The starting design is a 69-residue helical minibinder that lays its first two helices against L-threonylcarbamoyladenylate synthase from an unclassified member of the Flavobacteriaceae.

Target sequence: MVLQNSLDVLSRSGVILFPSDTVLGLGCDATNQDAVNSIFLIKNRPQEKSLIALVAELEMLTTYVETIPQSVHEILKGNRSPTTIVYPKAKGIAPMAMAEDGSMAFRIPRSGFALDLVKSFGKPIIATSANLSGEPIPENESRVNRRILEQVDYVVPLKSDTYPVKPSRIIQLTIDGKTKTIRP

Starting binder sequence: MSEPERFLLALLRRMYRAYKRAGLDDEEFFEEAVRLLRRFSRRNPGYYLDDREAEEILRRFEARIEAED

The binder's first helix runs across the target's Leu41, Phe40, Met96 and Pro95, while its second follows the target helix bearing Gln33, Asp34, Asn37 and Leu41. All structures and outcomes here are model predictions, untested by experiment. Each variant is built on the running best and compared with it.

What do M15D and A18I do to the starting design? The binder's Met15 rests on target Met96, and its Ala18 on Pro95 and Met96. Predicted binding is far weaker, with no reliable pose, so the starting design stays. A charge against this nonpolar patch may be costly, and isoleucine may crowd it.

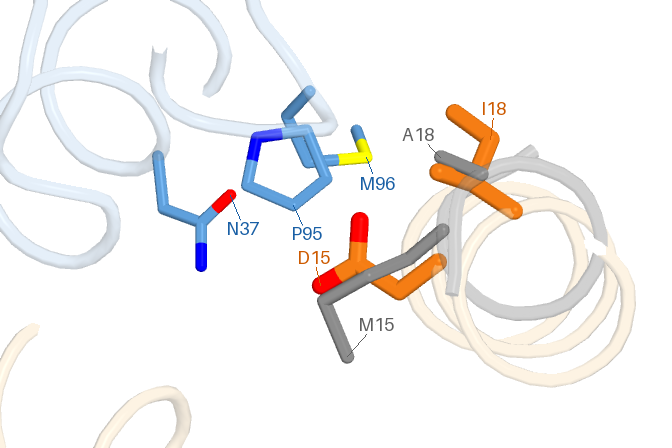
A18I and M15D near target Asn37, Pro95 and Met96, with old side chains gray, new ones orange and target residues blue. Dashes in these pictures mark polar contacts in a single prediction; the description keeps to bonds found in a majority of the models.

How do L11D, L36A and R39S fare? Binder Leu11 touches target Phe40 and Met96, Leu36 touches target Asn37 and Leu41, and Arg39 meets target Asp34. The variant is far less likely to bind, by the model, and is dropped. No dependable complex emerges, plausibly because two leucines covering hydrophobic surface give way to a charge and a methyl group.

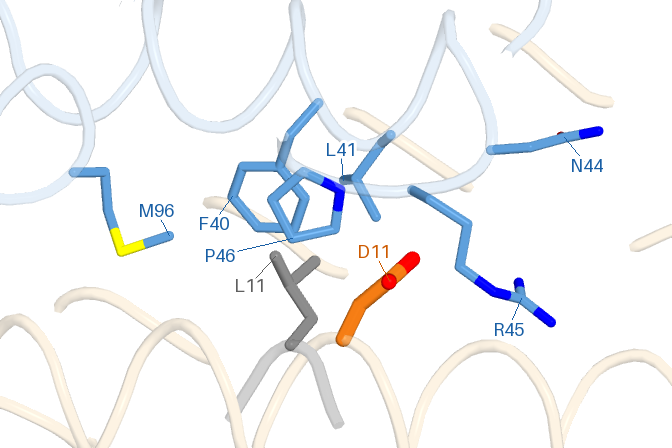
L11D near target Phe40, Leu41 and Met96.

What follows from M15L and R39I? These replace the binder's methionine on target Met96 and its arginine on target Asp34. The variant is predicted to bind more tightly and becomes the running best. Leu15 keeps Met96 and adds target Gln33, while Ile39 reaches target Asp34, Ser38 and Leu41. Binder Leu11 now touches Leu41 too, so fuller nonpolar cover of that residue may explain the gain.

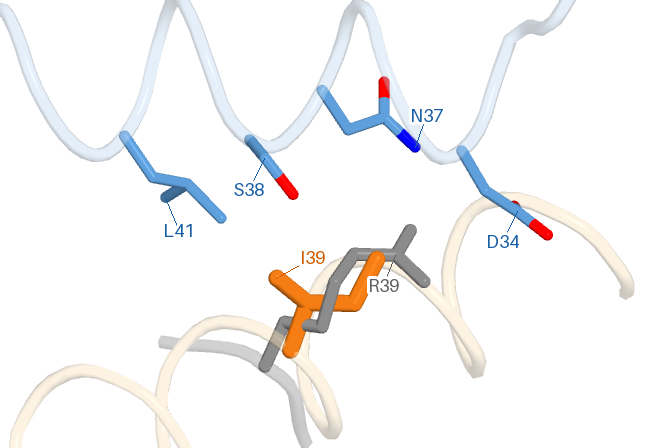
R39I beside target Asp34, Ser38 and Leu41.

What about E32I with G46R? Binder Glu32 touches target Gln33 and hydrogen-bonds to Asn37, but lies near the similarly charged Asp34; binder Gly46 has no lasting contact. Predicted affinity is higher, and both edits are carried forward. Ile32 sits against Gln33 and Asp34, and Arg46 against target Arg147 despite their shared charge. Removing the repulsion between two acids may contribute, though neither edit is tried alone.

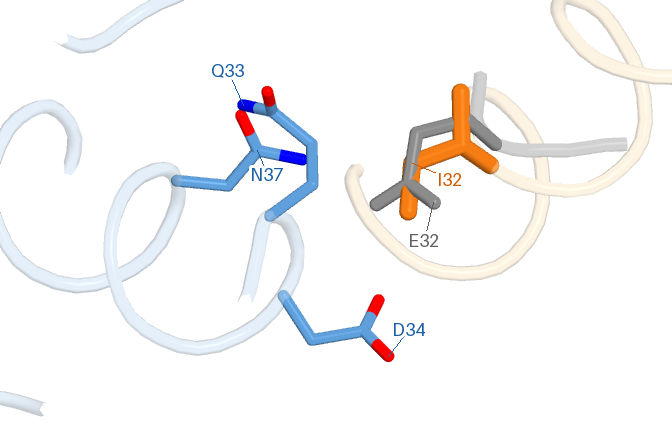
E32I beside target Gln33, Asp34 and Asn37.

How does the design respond to A22R, L24D and L36M? Binder Ala22 rests on target Pro95, Leu24 only grazes it, and Leu36 spans target Asn37 and Leu41. Together the edits are expected to hurt, and they are discarded. Arg22 still meets Pro95, Asp24 has no steady partner, and Met36 retains only Asn37. Losing cover on Leu41 is one possible cause.

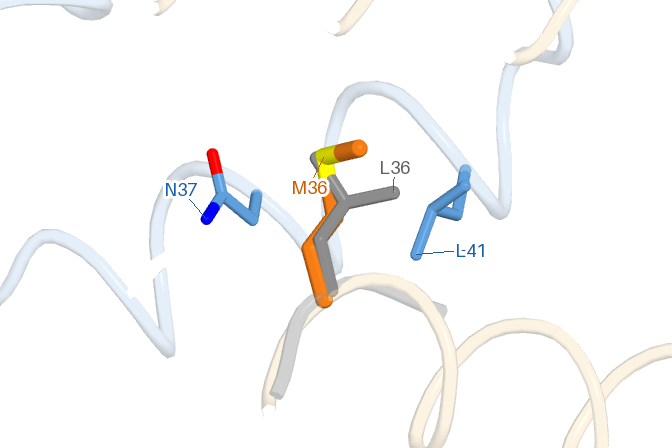
L36M beside target Asn37 and Leu41.

What happens with L24Y, V34A and R60K? Binder Leu24 brushes target Pro95, while Val34 and Arg60 make no regular contact. Predicted binding is stronger, making this the running best. Tyr24 hydrogen-bonds to target Gln33, and binder Tyr19 gains hydrogen bonds to Gln33 and Asn37; the other two edited positions stay off the interface. Pairing tyrosine hydroxyls with these amides probably outweighs some packing lost by binder Phe7 and Leu11.

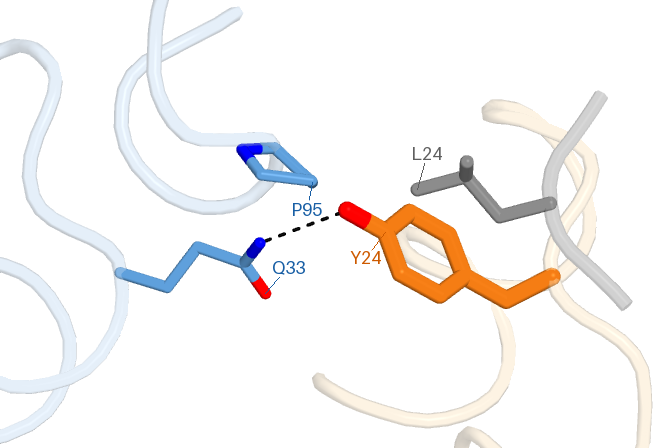
L24Y beside target Gln33 and Pro95.

What is the effect of F40H and E55A? The binder's Phe40 lies on target Leu41, and its Glu55 has no stable contact. The variant is predicted to bind more weakly and is set aside. His40 still touches Leu41, while binder Arg14 loses target Pro46. A more polar ring may suit leucine less well, but Glu55 could also matter indirectly.

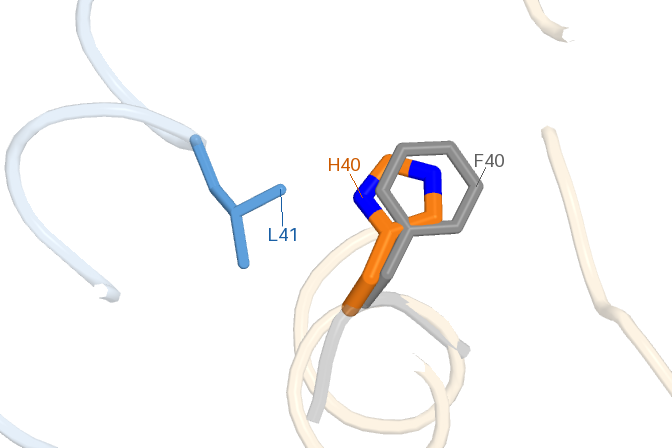
F40H beside target Leu41.

And if F40H comes with Y48A? The same binder ring on target Leu41 changes, along with Tyr48, which has no consistent target contact. Predicted affinity is about the same, so the running best stands. His40 keeps Leu41, and binder Arg21 gains backbone hydrogen bonds while contacts near target Glu150 and Gln151 fade. Histidine thus seems tolerable here, and cannot simply be blamed for the previous result.

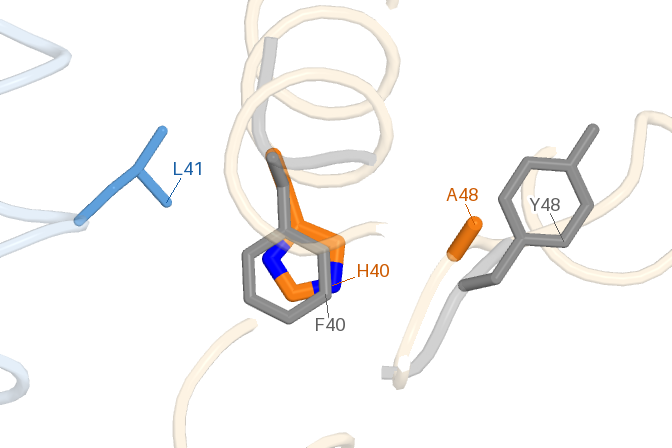
F40H and Y48A, with target Leu41.

Where do R14I, R21Q and Y24F lead? Binder Arg14 lies against target Pro46, Gln47, Glu48 and Met96 and hydrogen-bonds to the Gln47 backbone. Binder Arg21 bonds to the backbone of target Glu100, and Tyr24 to target Gln33. The variant is much less likely to bind, by the model, and is not kept. Its placement is uncertain, perhaps because isoleucine and phenylalanine cannot make the side-chain hydrogen bonds and glutamine has less reach.

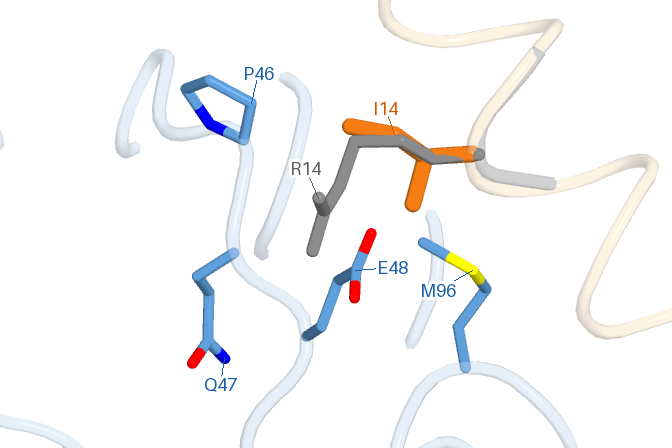
R14I, laid onto the earlier design's pose, near target Pro46, Gln47, Glu48 and Met96.

How do L15R and Y24R compare? Binder Leu15 covers target Met96, and Tyr24 bonds to target Gln33. Predicted affinity is far lower, and neither edit survives. The model finds no convincing pose. As with aspartate earlier, a charge at position 15 may fit poorly against methionine, though the lost tyrosine could share responsibility.

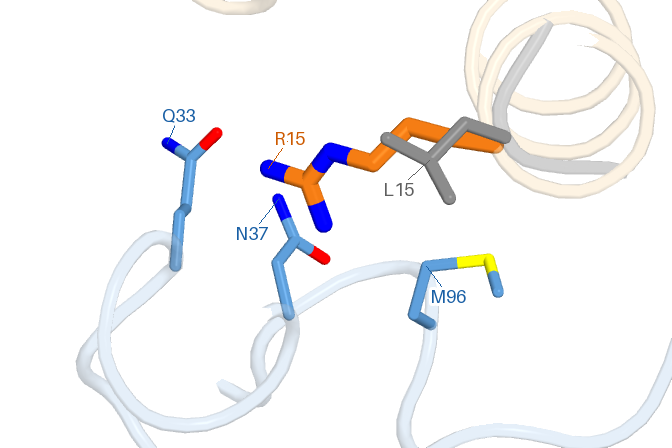
L15R, overlaid on the earlier design's pose, near target Gln33, Asn37 and Met96.

What comes of R35Y and L36K? Binder Arg35 forms a salt bridge with target Asp34, and Leu36 nestles against target Asn37 and Leu41. The pair is expected to hurt greatly and is rejected. No trustworthy pose remains, possibly because the edits remove a charge pair and put a new charge beside Leu41.

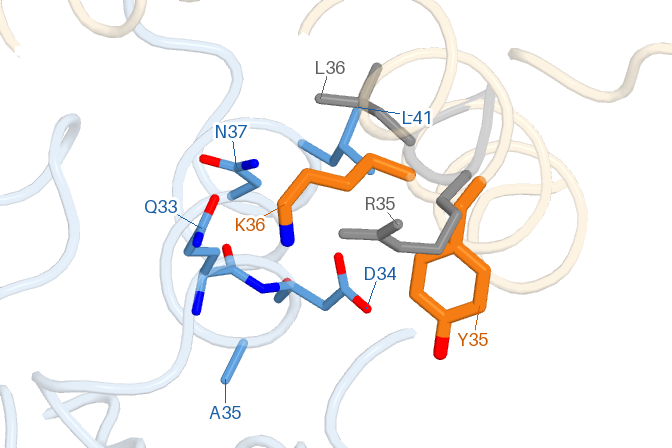
L36K and R35Y, placed on the earlier design's pose, near target Asp34, Asn37 and Leu41.

What do D25S and D69R bring? Both binder aspartates sit in loops without steady target contact. Predicted binding is essentially unchanged, and the running best is retained. Neither replacement engages the target, which likely explains the result despite small contact shifts elsewhere.

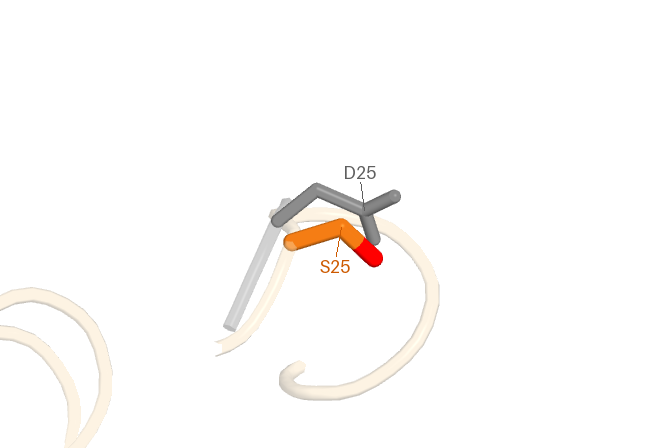
D25S, with no target residue close enough to draw.

How about F30Y, I39R and F40H? Binder Phe30 is off the interface, Ile39 touches target Asp34 and Leu41, and Phe40 also touches Leu41. The variant is predicted to bind much more weakly and is dropped. Tyr30 gains no partner and His40 keeps Leu41. Arg39 retains Asp34 and bonds to the backbone of target Ser13, but leaves Leu41. That loss may matter, since the opposite swap was part of an earlier gain.

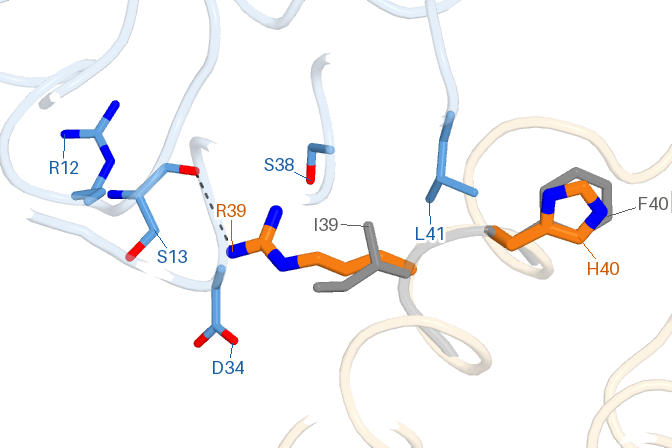
I39R and F40H near target Ser13, Asp34 and Leu41.

What results from R21N, R43Q and P45R? Binder Arg21 bonds to the backbone of target Glu100, and Pro45 touches target Glu150. Binder Arg43 rests on target Ile42, hydrogen-bonds to Ser38 and the Gln151 backbone, and forms a salt bridge with Asp153. Predicted affinity falls sharply, so the edits are discarded. Asn21 preserves its backbone bond, but Gln43 merely skims Ser38 and Arg45 finds no steady partner. The likeliest cause is the loss of Arg43's network, which a shorter, neutral side chain fails to maintain.

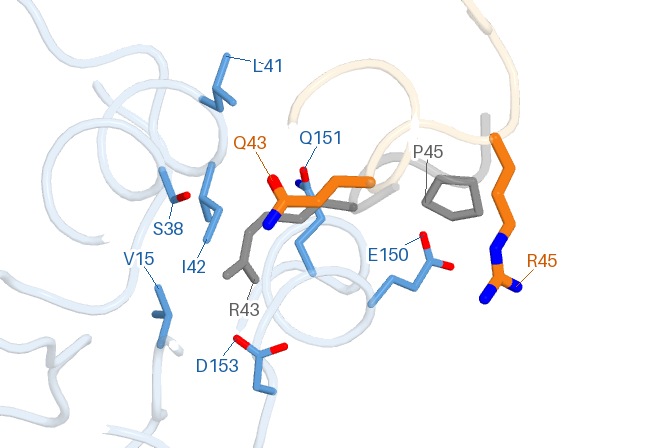
R43Q and P45R near target Ser38, Glu150, Gln151 and Asp153.

What happens on introducing L11W, R14Y and I39Y? Binder Leu11 touches target Phe40 and Leu41, Arg14 grips the target's Pro46 to Glu48 stretch and Met96, and Ile39 touches target Asp34 and Leu41. Predicted binding is much weaker, and the running best holds. On the target, Trp11 contacts only Leu41, Tyr14 only Pro46 and Tyr39 only Ser38. Binder Arg43 loses contacts too, suggesting that the bulky rings keep the surfaces from settling together.

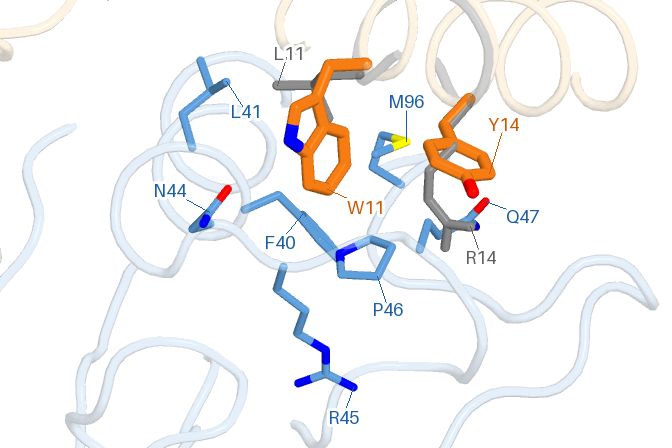
R14Y and L11W near target Phe40, Leu41, Pro46, Gln47 and Met96.

What is the outcome of D25S with R64Q? Neither binder Asp25 nor Arg64 makes a lasting target contact. Predicted affinity stays about level, and the edits are not adopted. Binder Tyr24 picks up target Pro95, but both new residues remain off the interface and probably have little influence.

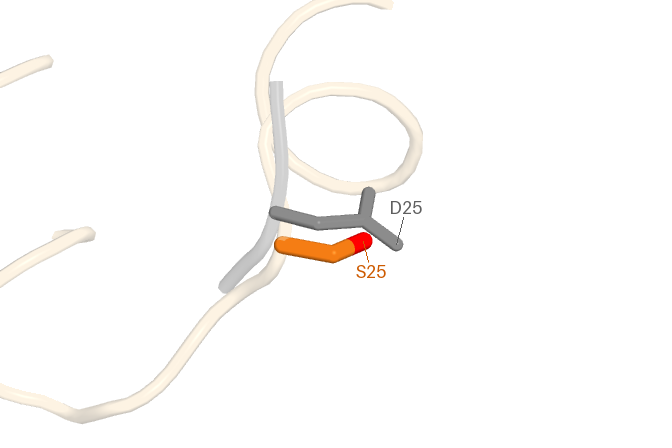
D25S, with no target residue within drawing range.

How do L15F, Y24Q and I39V perform? Binder Leu15 sits on target Met96, Tyr24 bonds to target Gln33, and Ile39 meets target Asp34 and Leu41. The variant is far less likely to bind, by the model, and is left behind. With no reliable pose, the cause is unclear: phenylalanine may crowd Met96, while glutamine and valine may fall short of their partners.

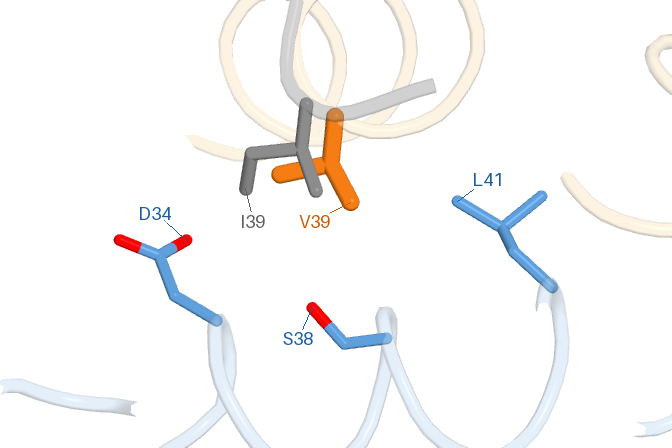
I39V near target Asp34, Ser38 and Leu41.

The best design overall carries M15L, L24Y, E32I, V34A, R39I, G46R and R60K. It is predicted to bind far more tightly than the start, with a confidently modelled interface.

Final binder sequence: MSEPERFLLALLRRLYRAYKRAGYDDEEFFEIAARLLRIFSRRNPRYYLDDREAEEILRKFEARIEAED

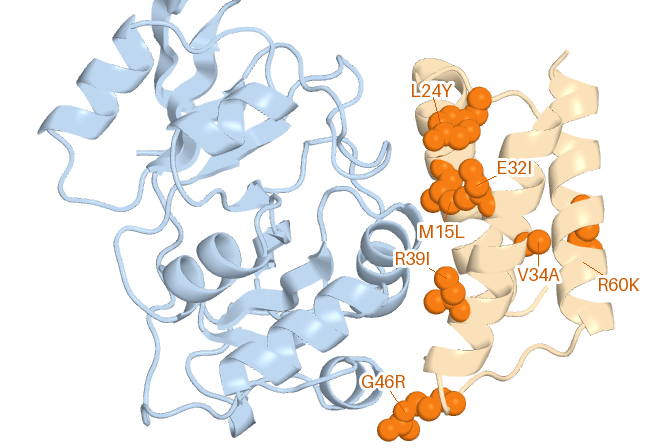
The final complex, with the target pale blue, the binder pale orange and side chains that differ from the start as orange spheres.

Because the edits came in groups, preferences at single positions are inferences. The predictions favor nonpolar cover of target Leu41 by binder Phe7, Leu11, Leu36, Ile39 and Phe40, and of target Pro95 and Met96 by binder Leu15 and the small Ala18 and Ala22. Around these patches they favor binder tyrosines at 19 and 24 for target Gln33 and Asn37. Binder arginines supply further anchors: 14 and 21 for the target backbone at Gln47 and Glu100, 35 for Asp34, 43 for Asp153 and its neighbors, and 46 for Glu150.

The predictions argue against charges at binder positions 11, 15, 36 and 39, an acid at 32, bulky rings at 11, 14, 15 and 39, and giving up the arginines at 14, 35 and 43. The edits tried at binder positions 25, 64 and 69, away from the target, make little predicted difference.